The target was the PTS sugar transporter subunit IIA from Enterococcaceae.

Target sequence: MQQGRILKVGEQAVDKEENILIFFGENITEGLRPYSVVQSIDEPEKIELSVGDKILFGQQEYQVTYVGRLVNQNLQTIQHTSFVFSDEPQDKLTSSVYLTPAKLPDISAGMTITYC

Starting nanobody, numbered sequentially along the chain: EVQLVESGGGVVQPGGSLRLSCAASGFTFSSYDMHWVRQAPGKGPEWVSSIARIKSITLYADSVKGRFTISRDNSKNTLYLQMNSLRPEDTALYYCARTNDDDFLILEDGSGIDYSSQGTLVTVSS

The predicted pose of the binder on its target:
Amino acid sequence: MQQGRILKVGEQAVDKEENILIFFGENITEGLRPYSVVQSIDEPEKIELSVGDKILFGQQEYQVTYVGRLVNQNLQTIQHTSFVFSDEPQDKLTSSVYLTPAKLPDISAGMTITYC
Amino acid sequence: EVQLVESGGGVVQPGGSLRLSCAASGFTFSSYDMHWVRQAPGKGPEWVSSIARIKSITLYADSVKGRFTISRDNSKNTLYLQMNSLRPEDTALYYCARTNDDDFLILEDGSGIDYSSQGTLVTVSS
Repeated sequence: MQQGRILKVGEQAVDKEENILIFFGENITEGLRPYSVVQSIDEPEKIELSVGDKILFGQQEYQVTYVGRLVNQNLQTIQHTSFVFSDEPQDKLTSSVYLTPAKLPDISAGMTITYC
Repeated sequence: EVQLVESGGGVVQPGGSLRLSCAASGFTFSSYDMHWVRQAPGKGPEWVSSIARIKSITLYADSVKGRFTISRDNSKNTLYLQMNSLRPEDTALYYCARTNDDDFLILEDGSGIDYSSQGTLVTVSS
């Protein structure tokens, strides 16, 4: 179980018409900052997500239903993944994590993210 | 088969404009990040711009920011590069590329191109 903290929510990171949140660590490329949620994960090298695991955005609990091939490597190195709040994926995306329920969580700077 | 076919190159004077097009076929275009790359005479490839498959995210090399605009039309499976305020140093072979992954940092972080077009020559000279 690892914990992170949301440091900043980009001004275009949340779109109510898109059920996707893009997360990056502090070393995010400047052009991506407006579209992204910046996080800092304690001991990111220990992250290892699998289908069935839980992720909490604050107290809002979600279950992992799909883990892309590069997700764990990206989380461990640059703290990056795209969280997709939708049912079964149509394509096998390599850097996305699908979560249920299919509803965007409330997100704010200072929030704790728990990778169970 | 995956195919990428570009067009729109040519000769233009400094300060001029060109619009490049890249027609894609053989894959679900809307599911991939797309890129423009250029290669000037005697130099290696240089990343120019990328457009993500989601959120209309666009990225540009510092050398082209404010002058070039990348766009896509998923209904036509076509990628575009609008090049304004062209300079002699923009002279290069321009090609479009697809990458194997959906990582938004791919070409700046050393990710790999799995398919690219043949290229269209842009010459900017007075």

All structures and outcomes here were predicted rather than measured, and real binding may differ.

The first variant, R53->K + L59->I + D101->E + L105->Y, was inferior to the starting template by the score. In the template, binder L59 lay against target G31 and L32, L105 against target F24 and L32, and D101 formed a salt bridge with target R69, while R53 only grazed the surface. The variant could not be placed reliably, so no single substitution could be blamed.

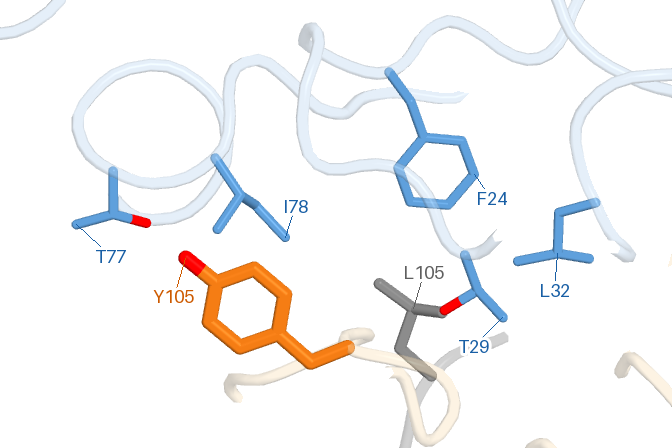
L105->Y near target F24, T29 and L32, with the old side chain gray, the new one orange and target residues blue. Each close-up shows one of several predicted models, with close polar atoms joined by dashes; some don't hold up in repeat predictions, and the text doesn't count them.

I57->H + L105->W reduced predicted binding. Binder I57 had rested on target Y35, and the variant had no dependable pose. A more polar ring at 57, or a much bulkier one beside target F24 and L32, may have fitted poorly.

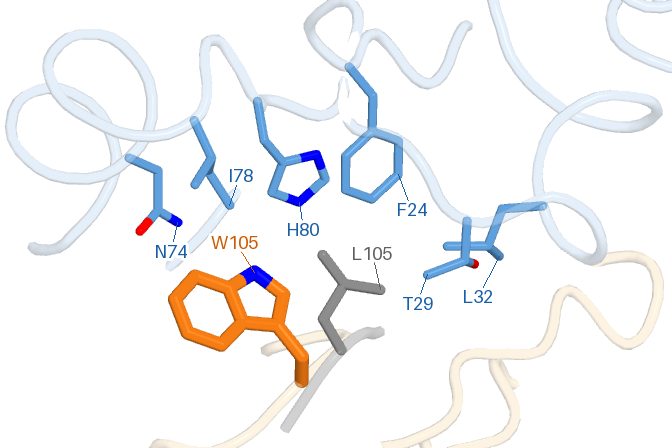
L105->W with target F24, L32 and H80.

With F104->P + L105->T, predicted binding was essentially unchanged, and the template was kept. The original pair covered target I22, F24 and L32, whereas the smaller replacements only brushed L32. The contacts did not explain why losing that hydrophobic packing cost so little.

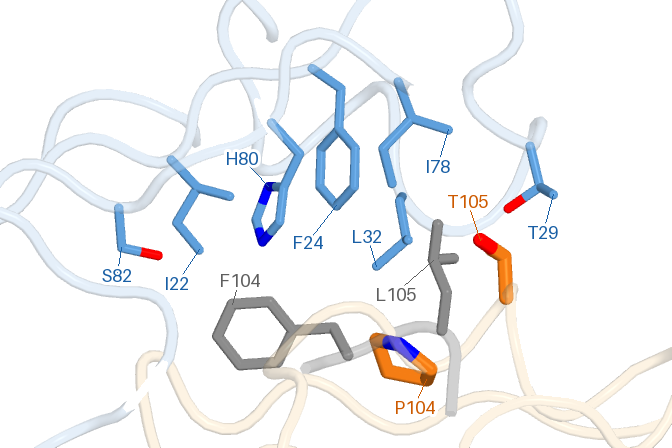
F104->P + L105->T with target I22, F24 and L32.

K55->P was predicted to destabilize the complex. The lysine had formed a salt bridge with target E18, hydrogen-bonded to the backbone of A13 and I20, and leaned on I22. Proline lacks that reach and also constrains the binder's backbone, and either could explain why no convincing pose emerged.

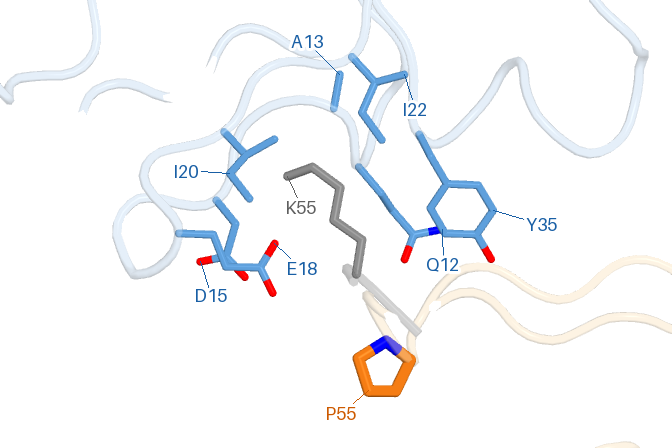
K55->P laid onto the template's pose, with target A13, E18, I20 and I22.

The variant I57->N + F104->L was inferior by the score. It altered the binder's contacts with target Y35 and with I22 and L32 at once, and its placement was uncertain. Polar asparagine may be a poor partner for the tyrosine ring, but its effect was not isolated.

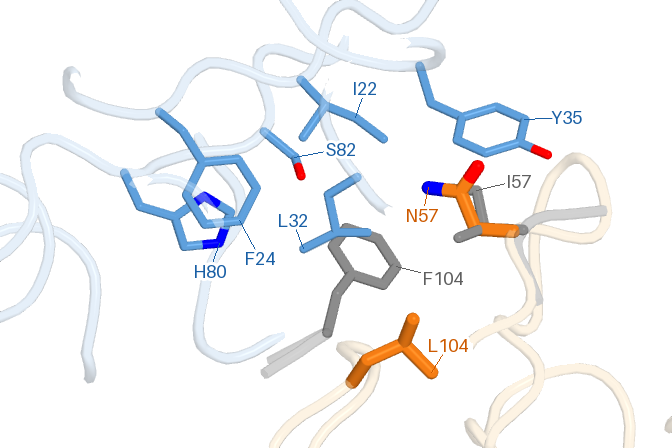
I57->N + F104->L laid onto the template's pose, with target I22, L32 and Y35.

S56->G + D109->R improved predicted binding and became the template. Neither original residue had a persistent target contact. Afterwards G56 just grazed target Y35, R109 remained unengaged, and binder D101 no longer lay against target L70. Glycine may have eased the loop's conformation, but the contacts gave no clear reason for the gain.

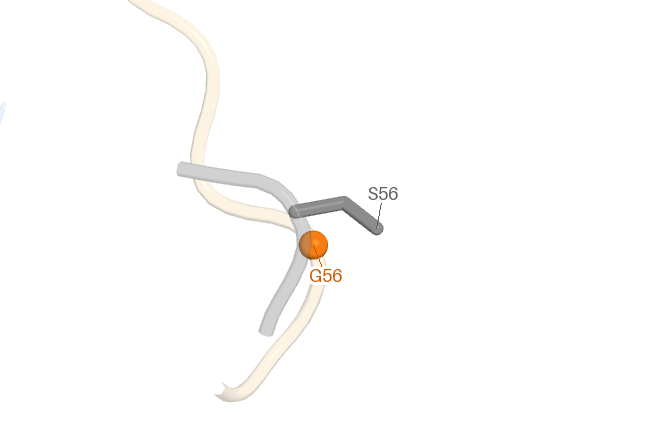
S56->G, with no target residue close enough to be drawn.

L105->T, this time alone, was superior by the score and was carried forward. Threonine kept the contact with target F24 and exchanged L32 for H80. Binder E108 gained packing and a hydrogen bond with target T29, while I54 lost target I22. The shorter side chain perhaps let the surrounding loop settle more favorably.

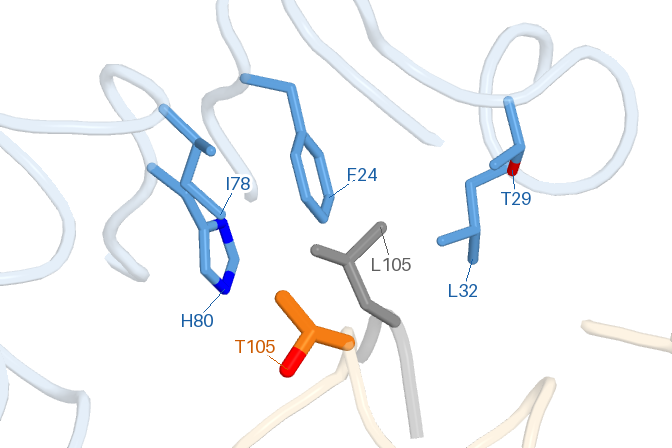
L105->T with target F24, T29, L32 and H80.

Predicted binding fell sharply with K55->P + G56->S. Proline kept none of the lysine's interactions with target A13, E18, I20 and I22, and the binder shifted, pulling F104 off target I22 and T105 off F24. Serine skimmed target Y35 much as glycine had. Since K55->P had already been unfavorable alone, it was the likelier cause.

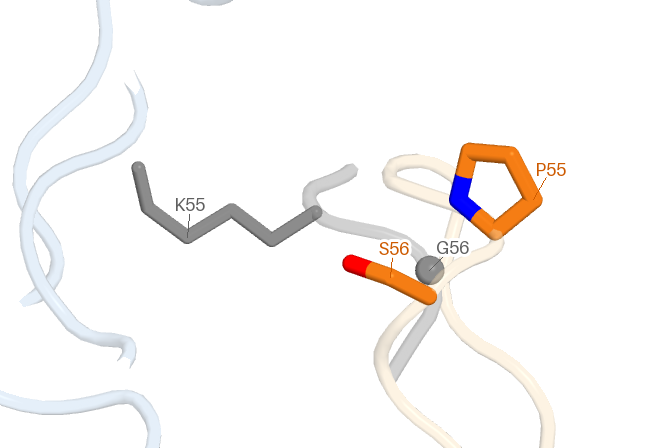
K55->P + G56->S, with the old binder laid onto the new pose and no target residue near enough to draw.

The single substitution D102->G was predicted to destabilize the complex greatly. In the template, the aspartate sat against target L93 and S95 and hydrogen-bonded to the backbone of T94, S95 and S96, as well as to the T94 and S96 side chains. A carboxylate suits such a loop of amide and hydroxyl donors. Glycine scarcely reached S95 and the pose moved, suggesting that D102 anchored the binder.

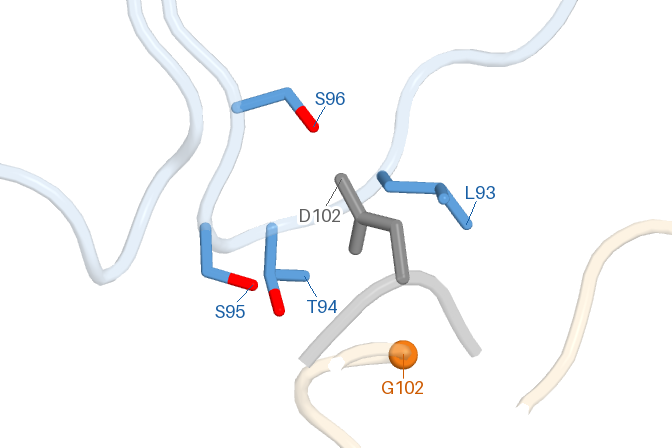
D102->G with target L93, T94, S95 and S96.

I57->V + D102->S + F104->V + E108->M was far inferior by the score. Serine did not reproduce the aspartate's hydrogen bonds, and methionine lost the glutamate's hold on target T29 and L32. In the shifted pose, V57 still met target Y35, while residue 104 moved from target I22 to I78. Losing D102 could by itself account for a large drop, so the other substitutions were hard to judge.

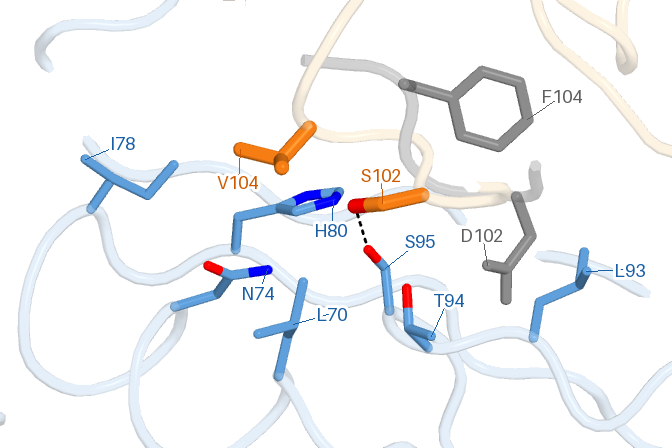
D102->S + F104->V with target I78, T94 and S95.

F104->P + T105->S left predicted binding about the same and was not adopted. Proline maintained the contact with target I22, and serine kept F24 but not H80. Meanwhile binder D103 gained hydrogen bonds to target H80 and S95, and I54 recovered target I22. Once again, an aromatic ring at 104 appeared dispensable.

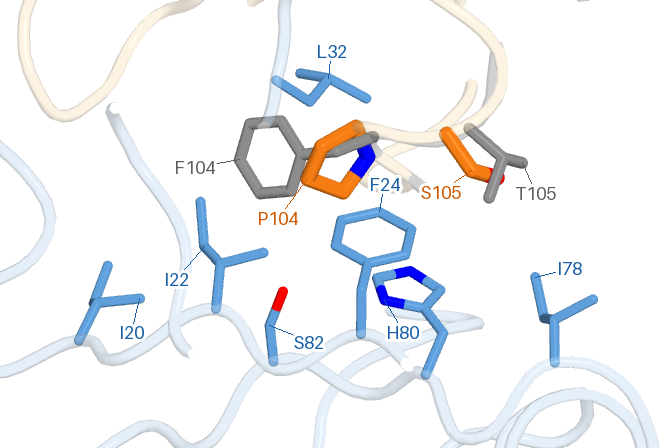
F104->P + T105->S with target I22, F24 and H80.

D101->L reduced predicted binding. In this template the aspartate hydrogen-bonded to target T94, whereas leucine lay against L93 and T94 without that bond. The added nonpolar contact apparently did not repay the lost polar one.

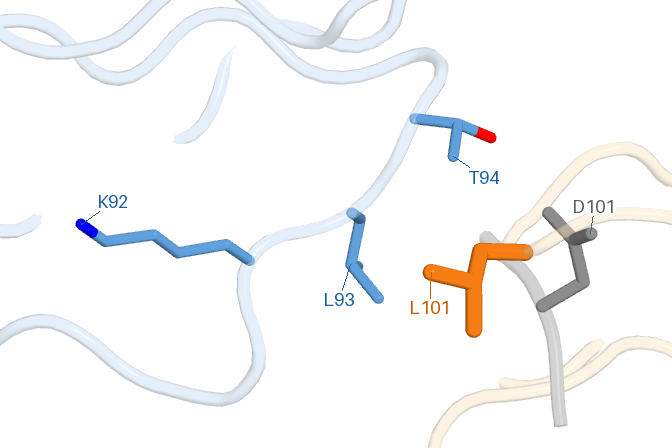
D101->L with target K92, L93 and T94.

For L59->I + D102->L + D103->N + E108->L, predicted binding was greatly reduced. Leucines replaced both the carboxylate that gripped the target's T94 to S96 loop and the one bonded to target T29, and no trustworthy pose remained. This agreed with the earlier losses of D102 but said little about the conservative substitutions at 59 and 103.

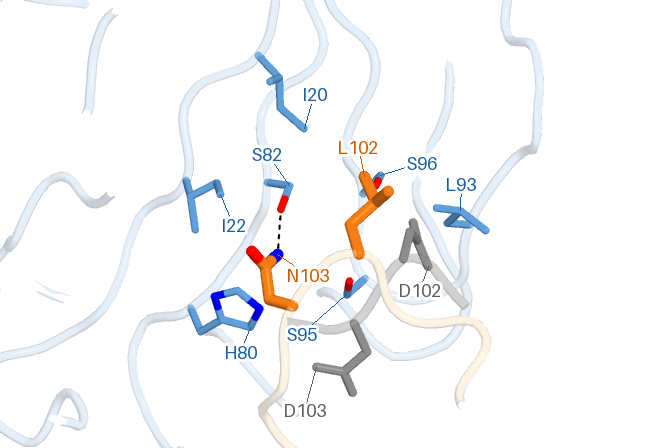
D102->L + D103->N with target H80, L93, S95 and S96.

I57->W + E108->T was predicted to destabilize the complex severely. The binder could not be positioned with confidence even though D102 was intact. Tryptophan may have been too large beside target Y35, or threonine too short to reach target T29 and L32, and the variant did not separate these possibilities.

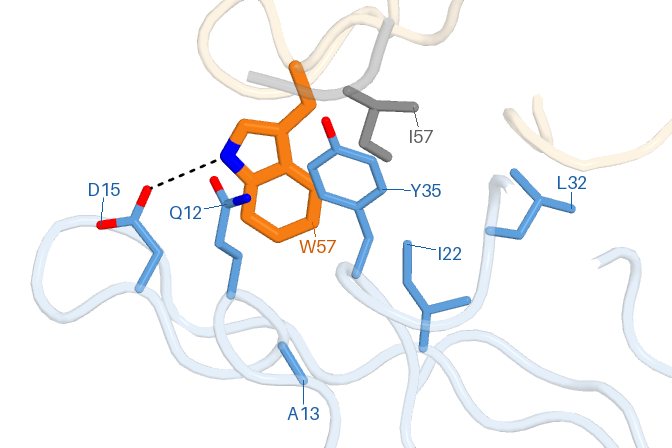
I57->W with target I22, L32 and Y35.

K55->L + I106->L was superior by the score and became the template. L55 gave up the lysine's salt bridge and hydrogen bonds but nestled against target E18, I20 and I22. Residue 106 had no lasting contact before or after, and binder T105 lost target H80. A charge at 55 was evidently unnecessary, so proline had more probably failed through its shape or backbone restriction.

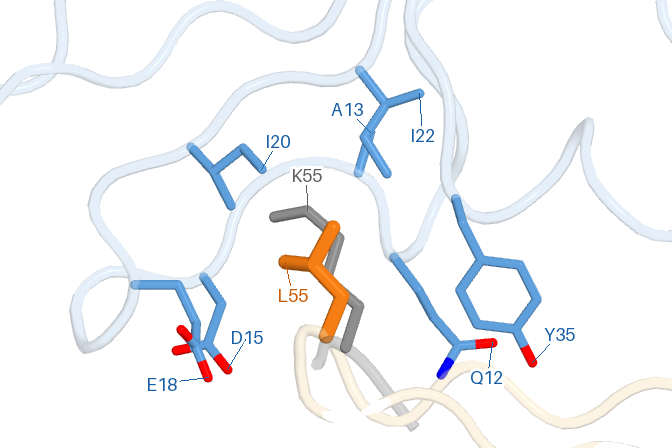
K55->L with target E18, I20 and I22.

S31->D + T58->K + F104->P + S111->A was predicted to stabilize the complex and was kept. Residues 31 and 111 made no consistent target contact in either form, and K58 preserved a hydrogen bond from its backbone to target Y35. The clearest change was at 104, where phenylalanine had lain on target I20 and I22 and proline now met F24, L32 and H80. Binder L59 also lost target L32. Proline may have contributed, but both earlier variants containing P104 had been neutral, and none tested it alone.

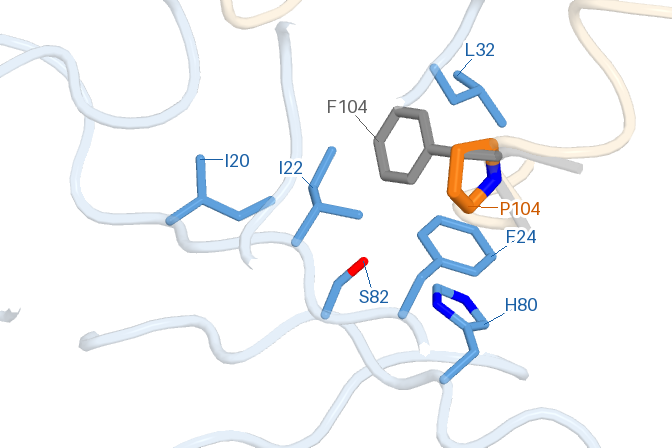
F104->P with target I20, I22, F24, L32 and H80.

That variant was the best overall, far superior to the start by the score, with a confidently predicted interface. It carried S31->D + K55->L + S56->G + T58->K + F104->P + L105->T + I106->L + D109->R + S111->A.

Final sequence: EVQLVESGGGVVQPGGSLRLSCAASGFTFSDYDMHWVRQAPGKGPEWVSSIARILGIKLYADSVKGRFTISRDNSKNTLYLQMNSLRPEDTALYYCARTNDDDPTLLERGAGIDYSSQGTLVTVSS

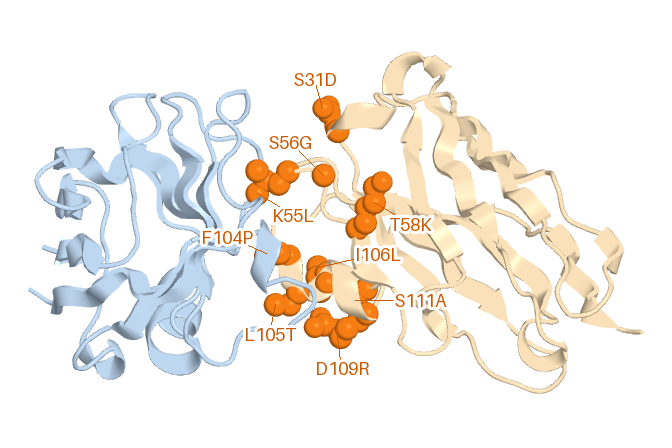
The final complex, with the target pale blue, the binder pale orange and side chains that differ from the start as orange spheres.

Above all, the predictions favored an aspartate at binder position 102, hydrogen-bonded into the target's T94 to S96 loop, since every variant without it fared far worse. They also preferred aspartate to leucine at 101. Glutamate at 108, bonded to target T29, appeared worth keeping, although it was only ever replaced alongside other residues.

Across the target's hydrophobic surface, the predictions favored modest side chains: I54 and L55 against target I20 and I22, I57 against Y35, and L59 against G31. Threonine at 105 suited target F24, and either proline or phenylalanine served at 104. They argued against proline at 55 and against removing the acidic hydrogen-bonding residues. More tentatively, because the evidence came from combined substitutions, they also disfavored large aromatics at 105 and polar or bulky side chains at 57.